Scientist: The target is a pyrophosphorylase from Frankia, possibly just one domain of it: MARVVSTDTARDAIGRMQQIINSGLSQEIQNLEREGQLLSDPNNWDGGLAVQFRADIWPQTKTALDNAVTQLGALQQKVSQINTDIMNAGGN

The starting design is a 70-residue minibinder: MASSSSSSKKKKGDSDAIRFFRRLFKLAMKMIEELLELLRENDDDDGEIIEKLEESLAQLRRNYFKMKAA

A model of the two together, with the target as the first chain:
């Protein structure tokens, strides 16, 4: 045990991170990706602004959203490991 | 007004597309900002995750302003 982390501090951080994840952040990102793809289809939305969106705005936005999803996955793994360590130590 | 109709599917107008995109975009940015706040409060050394989320947030904000200015 090279580093001591307070169990109460770790539990509070896990709870708040879980609340953000469970409050629908991943779902909101998926909604944005779905709607952005639909708006990139000229059969759904067309015109000068729509061209700017699908040519410039949406590709950059999708890259940023994909990165955020990757980081959410990494965070979920860390939270799951911390929660497991707390349970093994007998904390509830 | 009775301008809206249940008859046929049509392309989205700019106003509807912008309003919908802005709303989802704003919610996603707010939630990422809240997550970053928690990560910075944590004693964990997650600098790379924080940096990449900050990059995503910055890009989302730039694109939000492009849509808002239109």
């Amino acid at each position: 045990m090279a580093r001591v982390v307070s169990t109460d501090t770790a539990r509070d951080a896990i709870g708040r991170m879980q609340q953000i994840i469970n409050s629908g952040l991943s779902q909101e990102i998926q909604n944005l990706e779905r709607e952005g793809q639909l708006l990139s289809d000229p059969n759904n939305w067309d015109g000068g602004l729509a061209v700017q969106f699908r040519a410039d705005i949406w590709p950059q936005t999708k890259t940023a959203l994909d990165n955020a999803v990757t980081q959410l996955g990494a965070l979920q793994q860390k939270v799951s490991q911390i929660n497991t360590d707390i349970m093994n130590a007998g904390g509830n | 007004m009775a301008s809206s109709s249940s008859s046929s599917k049509k392309k989205k107008g700019d106003s509807d597309a912008i309003r919908f995109f802005r709303r989802l975009f704003k919610l996603a940015m707010k939630m990422i900002e809240e997550l970053l706040e928690l990560l910075r409060e944590n004693d964990d050394d997650d600098g790379e995750i924080i940096e990449k989320l900050e990059e995503s947030l910055a890009q989302l904000r730039r694109n939000y302003f492009k849509m808002k200015a239109a």

How does it sit?

Colleague: Its two helices lie along a mostly helical surface. The first runs from target W45 past L32 and L25 to M17, and the second returns past target L75, A64 and I57. All structures here are predicted, and each effect on binding is a computed judgment of the interface, not a measurement.

Scientist: Call the running best the template. What happens with binder mutations K52->M and K66->L?

Colleague: K52 touches target Q71 and has a backbone hydrogen bond with N67, while K66 touches target I57 and forms a salt bridge with D56. The modelled interface deteriorates sharply, leaving no reliable pose. Losing the salt bridge may contribute, but the mutations aren't separated.

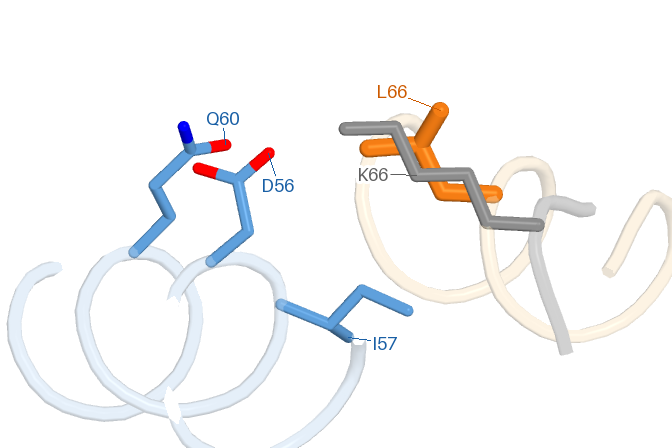
K66->L beside target D56, I57 and Q60, with the old side chain gray, the new one orange and target residues blue. In every panel, a dashed line is a polar contact in that particular model; the discussion ignores those that don't recur across predictions.

Scientist: What about L27->A with L53->I?

Colleague: L27 rests on target E28, and L53 on target A68 and Q71. This variant is predicted to bind more weakly. A27 hardly reaches its neighbor, I53 trades target A68 for L75, and binder K52 and S56 lose hydrogen bonds. A shortened side chain and earlier branching may together loosen the fit.

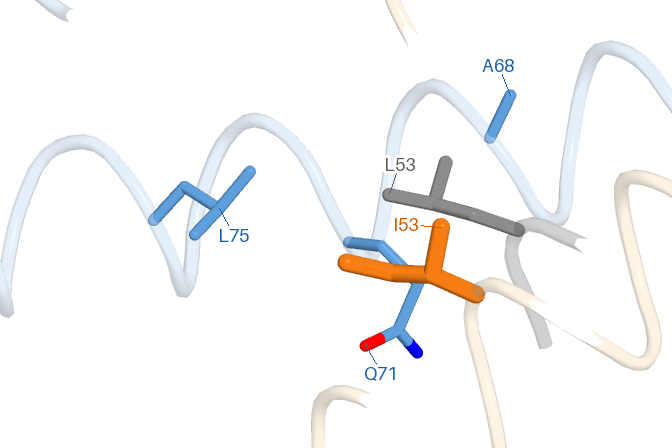
L53->I beside target A68, Q71 and L75.

Scientist: And Q59->K with N63->D?

Colleague: Q59 hydrogen-bonds to target Q60, and N63 to target T61 and the I57 backbone. Predicted binding is far weaker, and the binder can't be placed with confidence. Charges may be poor substitutes for neutral amides here, particularly an acid beside the target's hydrophobic I57.

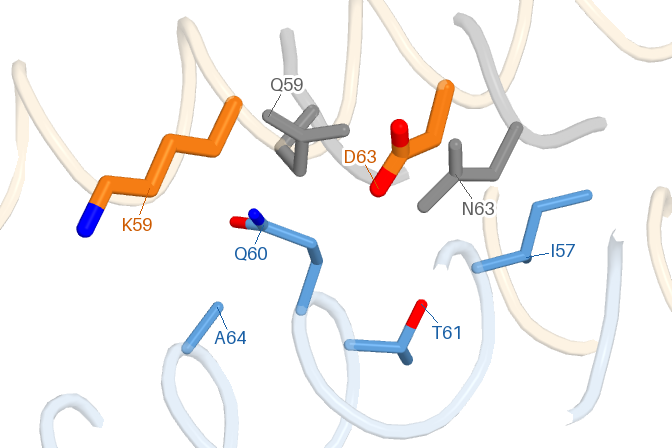
N63->D and Q59->K beside target I57, Q60, T61 and A64.

Scientist: What does L38->W do?

Colleague: L38, in the first helix, lies against target R16, M17 and I20. The modelled interface holds about level, so the template stays. Tryptophan contacts target A13 and M17, apparently exchanging one patch for another.

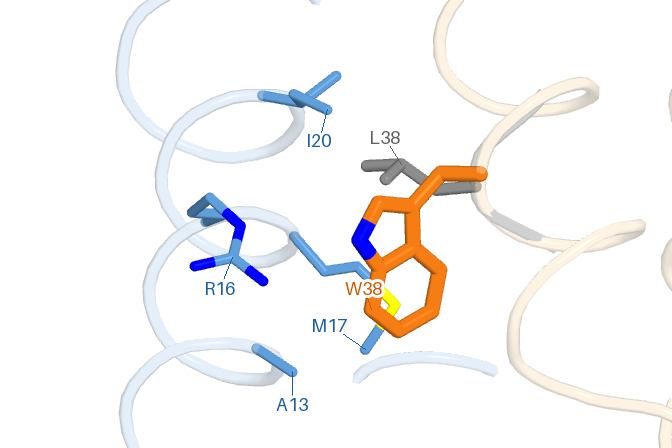
L38->W beside target A13, R16, M17 and I20.

Scientist: How about E41->M?

Colleague: E41, late in the first helix, has no consistent target contact. The modelled interface improves, and this becomes the template. M41 has no steady partner either, so its contacts don't explain the gain. Elsewhere, binder L38 gains target A13 and binder I18 gains target W45, while some other contacts lapse.

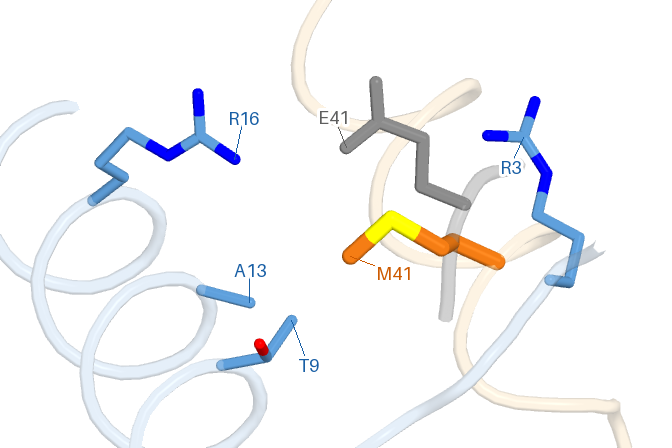
E41->M with target R3, T9, A13 and R16.

Scientist: What comes of E34->D with Q59->F?

Colleague: E34 only grazes target I20, while Q59 hydrogen-bonds to target Q60 and touches A64. Predicted binding is about the same, and neither is kept. D34 remains peripheral, F59 retains target A64, and binder N63 loses its bond to target T61. The lost hydrogen bonds seem dispensable.

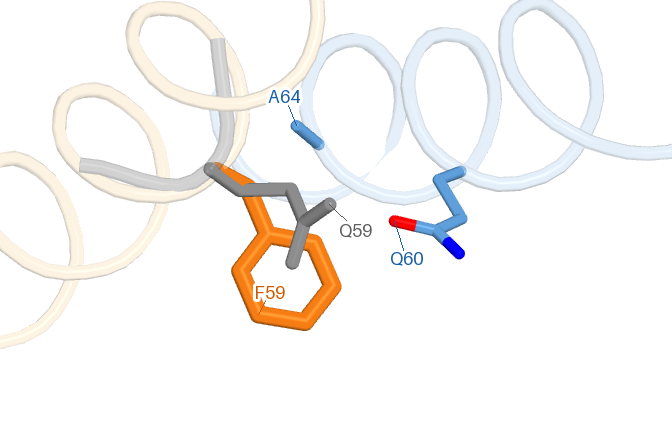
Q59->F beside target Q60 and A64.

Scientist: And D14->E with I32->H?

Colleague: D14 leans on target W45, and I32 on target L25. The modelled interface deteriorates greatly. The pose shifts, with E14 against target W45 and L49, and H32 against target A64. The histidine ring may fit poorly where isoleucine sat, though the longer acid could also contribute.

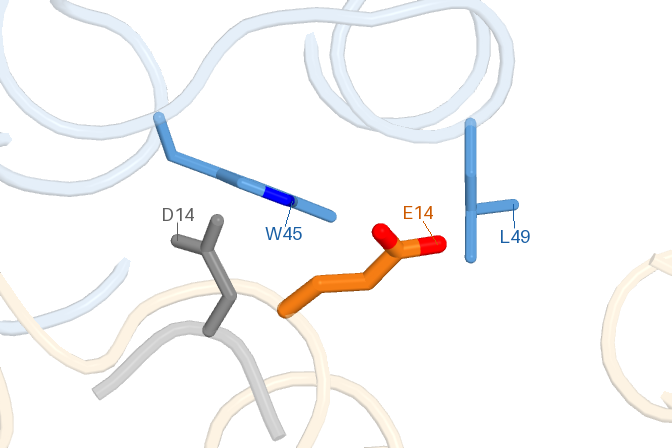
D14->E beside target W45 and L49, with the old binder laid onto the new pose.

Scientist: What about N42->M with N63->Q?

Colleague: N42 just brushes target A13 and M17, while N63 touches target I57 and hydrogen-bonds to T61. The variant is predicted to bind more tightly, and both mutations join the template. M42 settles against target M17, and Q63 against target I57 and Q60. Longer reach could help at either site, with methionine offering a flexible hydrophobic partner.

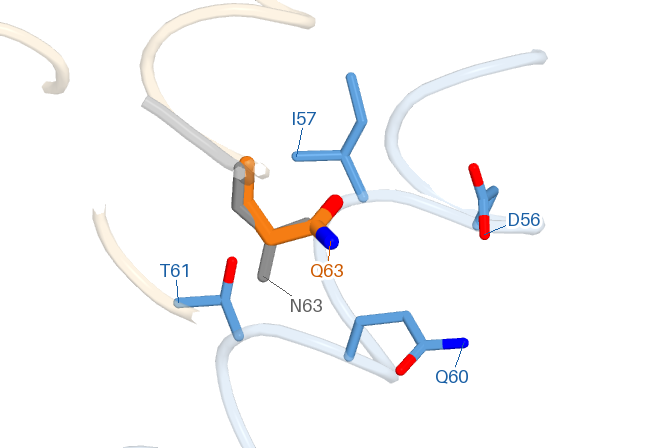
N63->Q beside target D56, I57, Q60 and T61.

Scientist: How do F25->H and A28->Y fare?

Colleague: F25 contacts target L32 and T61, and A28 lightly meets target L25, E28 and L32. The modelled interface deteriorates. H25 has no stable contact, Y28 reaches target I29, and binder I32 loses target L25. A more polar ring at 25 or extra bulk at 28 may unsettle the middle of the helix.

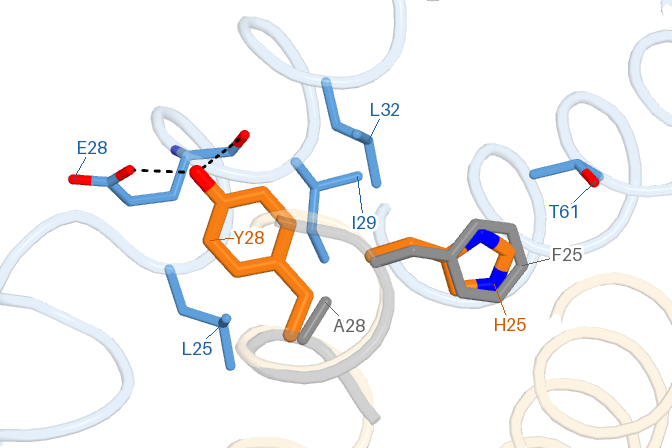
A28->Y and F25->H beside target L25, E28, I29, L32 and T61.

Scientist: And L27->F with L60->Y?

Colleague: L27 touches target E28, while L60 nestles among target T61, A64 and L65. This pair is predicted to bind much more weakly. F27 makes only glancing contact, and Y60 hydrogen-bonds to the target backbone at A64 and L65. Those bonds may not repay the cost of fitting a large, polar-tipped ring into a leucine's place, but either mutation could be responsible.

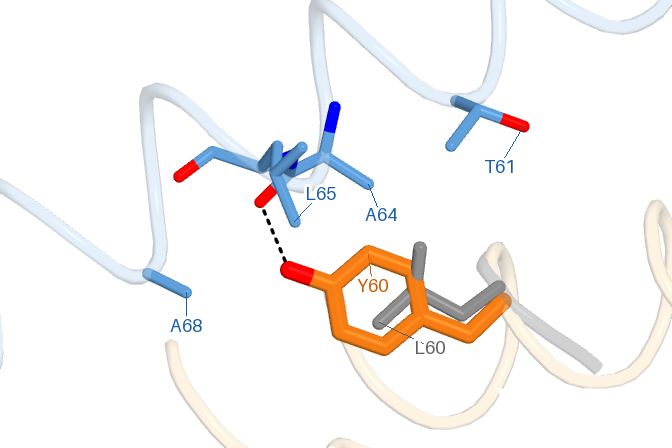
L60->Y beside target T61, A64, L65 and A68.

Scientist: What happens with F21->L and S56->Y?

Colleague: F21 spans target L32, E35, G36, L39, F53 and W58. S56 hydrogen-bonds to target N67 and the A64 backbone. The modelled interface deteriorates severely. L21 keeps only target L39 and F53, while Y56 lies against target N67, A68 and Q71 without those bonds. Plausibly one site is underfilled and the other crowded.

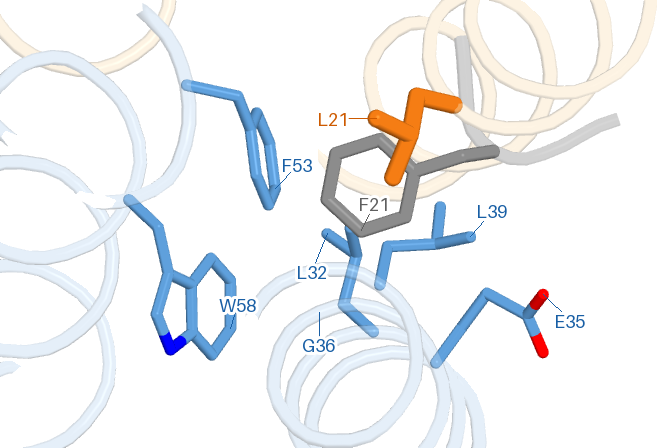
F21->L among target L32, E35, G36, L39, F53 and W58.

Scientist: What about A28->M with I32->D?

Colleague: A28 skims target L25, E28 and L32, and I32 touches target L25. Predicted binding hardly changes, and the template stands. Neither new residue holds a steady contact, and the pose shifts. A different seating may compensate, so this doesn't show that aspartate suits the original pose.

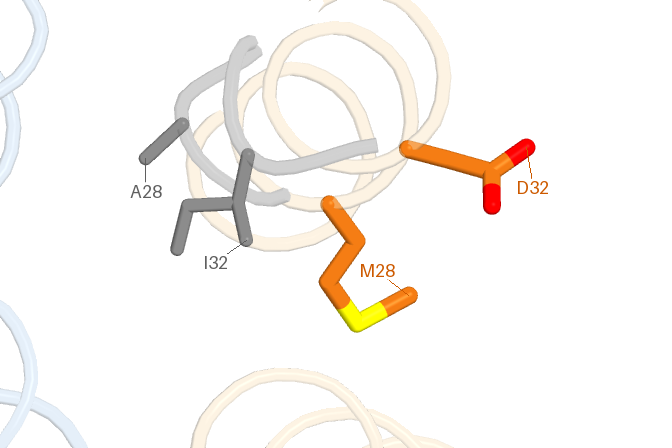
A28->M and I32->D, with the old binder laid onto the new pose and no target residue close enough to draw.

Scientist: And D14->A with M31->D?

Colleague: D14 touches and hydrogen-bonds to target W45, while M31 lies over target G24, L25 and E28. The modelled interface improves, and both are carried forward. A14 still touches target W45. D31 meets target I20 and L25 but sits near the like charge of E28, so the contacts don't readily explain the gain. Alanine's preference for helices might contribute.

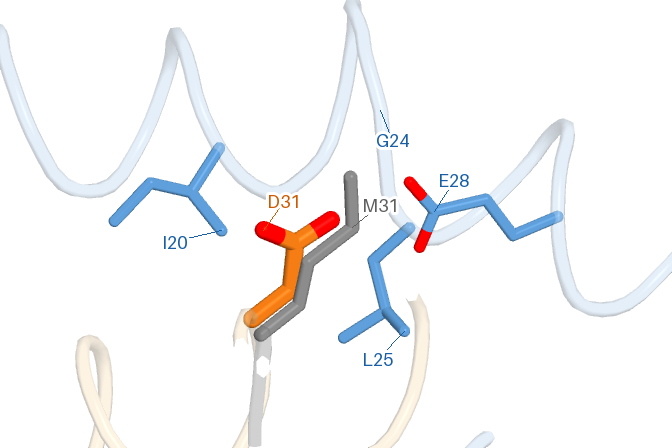
M31->D beside target I20, G24, L25 and E28.

Scientist: How about I18->V with Q59->T?

Colleague: I18 rests against target W45, and Q59 bonds to target Q60 and touches A64. The modelled interface is essentially unchanged, so neither is adopted. V18 contacts target L39 and W45, and T59 keeps target A64. The smaller side chains seem to preserve enough packing.

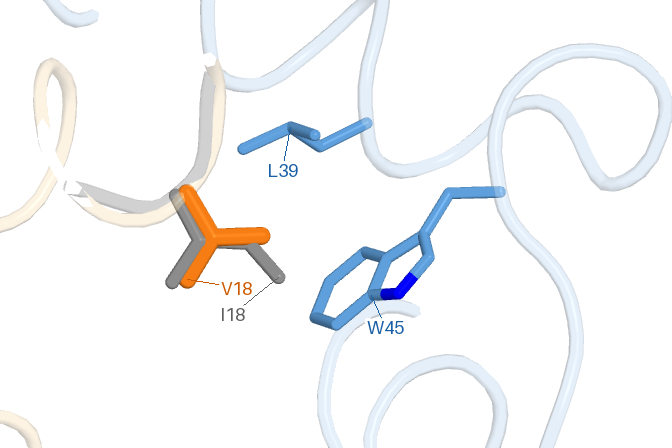
I18->V beside target L39 and W45.

Scientist: What does I49->Y do?

Colleague: I49, early in the second helix, sits on target A74. The variant is predicted to bind more weakly. Tyrosine meets target L75 and K78 instead, suggesting that the ring can't use the spot an aliphatic side chain fills.

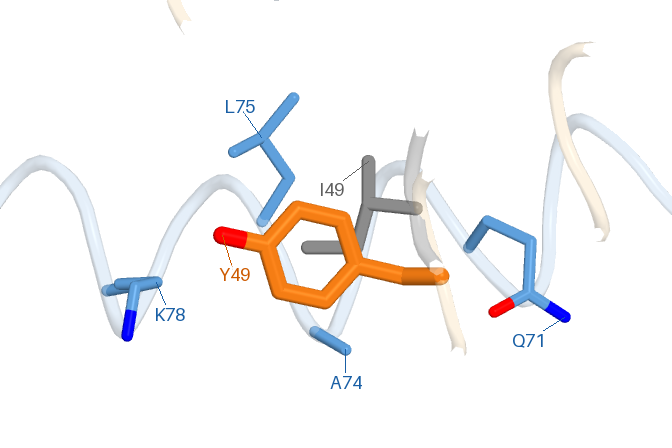
I49->Y beside target Q71, A74, L75 and K78.

Scientist: And D31->N with K66->W?

Colleague: D31 contacts target I20 and L25 near E28, while K66 pairs with target D56 and touches I57. The modelled interface deteriorates. Yet N31 hydrogen-bonds to target E28, and W66 spreads over target W45, L49, Q52, F53 and I57, bonding to Q52. The lost salt bridge may outweigh these additions, which would fit the variant containing K66->L, although neither isolates it.

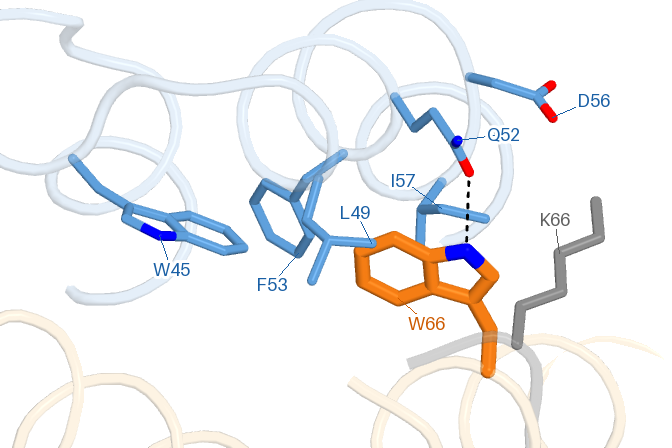
K66->W beside target W45, L49, Q52, F53, D56 and I57.

Scientist: What comes of F25->L with Q59->T?

Colleague: In this template F25 touches target T61, and Q59 meets target Q60 and A64. Predicted binding stays about level, leaving the template as it is. Binder L25 contacts target L32, and T59 keeps both neighbors without the hydrogen bond. Position 25 may not need an aromatic ring.

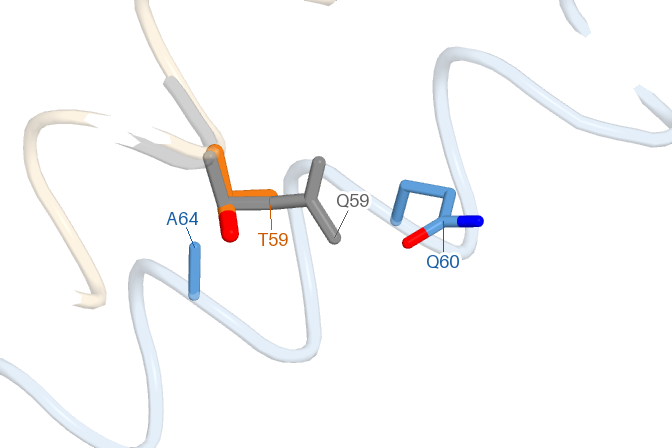
Q59->T beside target Q60 and A64.

Scientist: How do I49->L and L53->M fare?

Colleague: I49 contacts target A74, and L53 contacts target A68 and Q71. The modelled interface is much the same, and neither is retained. Binder L49 reaches target Q71, A74 and L75, while M53 keeps only target Q71. Hydrogen bonds from binder K52 and S56 move to target Q71, so this stretch seems able to adjust around similar hydrophobic residues.

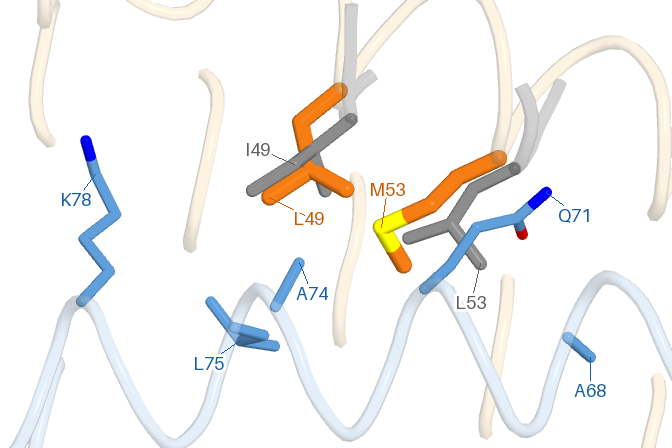
I49->L and L53->M beside target A68, Q71, A74, L75 and K78.

Scientist: What about L38->I with K52->Y?

Colleague: L38 lies against target A13, R16 and M17, and K52 touches target Q71 with a backbone bond to N67. There is no real change in predicted binding, so the template stays. I38 keeps the same partners and Y52 keeps target Q71. The backbone bond disappears, as does the salt bridge from binder D44 to target K78, suggesting neither is essential.

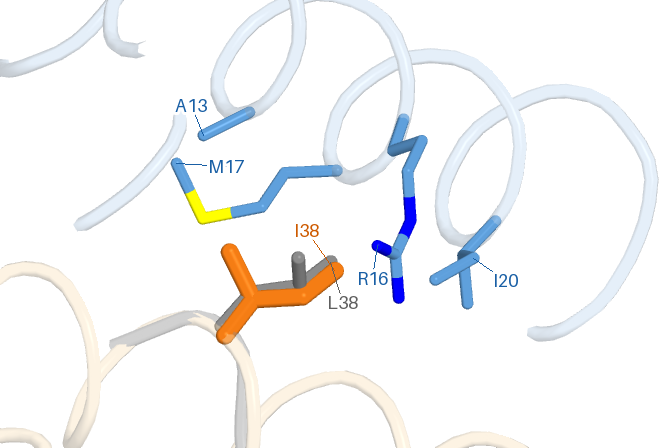
L38->I beside target A13, R16, M17 and I20.

Scientist: Which design is best overall?

Colleague: The one carrying D14->A, M31->D, E41->M, N42->M and N63->Q: MASSSSSSKKKKGASDAIRFFRRLFKLAMKDIEELLELLRMMDDDDGEIIEKLEESLAQLRRQYFKMKAA

It is predicted to bind far more tightly than the start, with a confidently modelled interface.

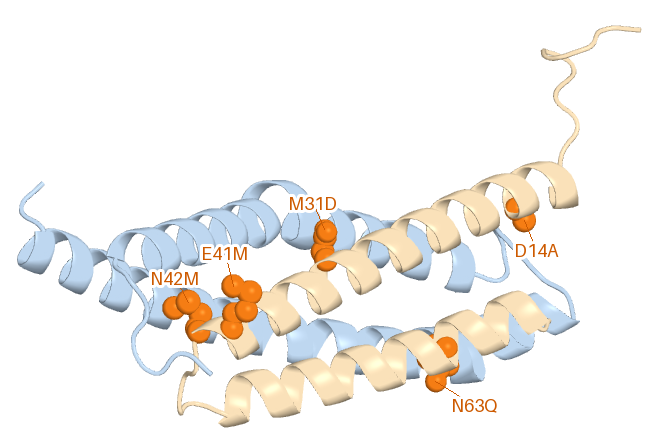
The whole final complex, with the target pale blue, the binder pale orange and side chains that differ from the start as orange spheres.

Scientist: So what does this target want from a binder?

Colleague: The predictions favor a long, closely fitted hydrophobic face. On the first helix, that means an aromatic F21 in the hollow around target L32, F53 and W58, hydrophobic residues at 24 and 25, and L35, L38, L39 and M42 around target M17. On the second, it means medium-sized, nonaromatic hydrophobic residues at 49, 53 and 60, with M67 against target F53 and I57.

They also favor polar partners along that face: a small hydrogen-bonding S56 by target A64 and N67, a neutral Q63 by target I57 and Q60, K66 opposite target D56, and D46 opposite target K78. Binder A14, D31 and M41 belong to the favored set, though their contacts don't say why. Binder position 38 accepts several hydrophobic shapes, and 59 accepts phenylalanine or threonine.

Scientist: And what should a designer avoid?

Colleague: Tyrosine at binder position 49 is the clearest case, since it appears alone. With less certainty, because they come in pairs, the predictions disfavor shrinking F21, replacing L27 or K66, histidine at 25 or 32, an acid at 63, and tyrosine at 28, 56 or 60. Extra contacts from a big ring are no assurance of tighter predicted binding.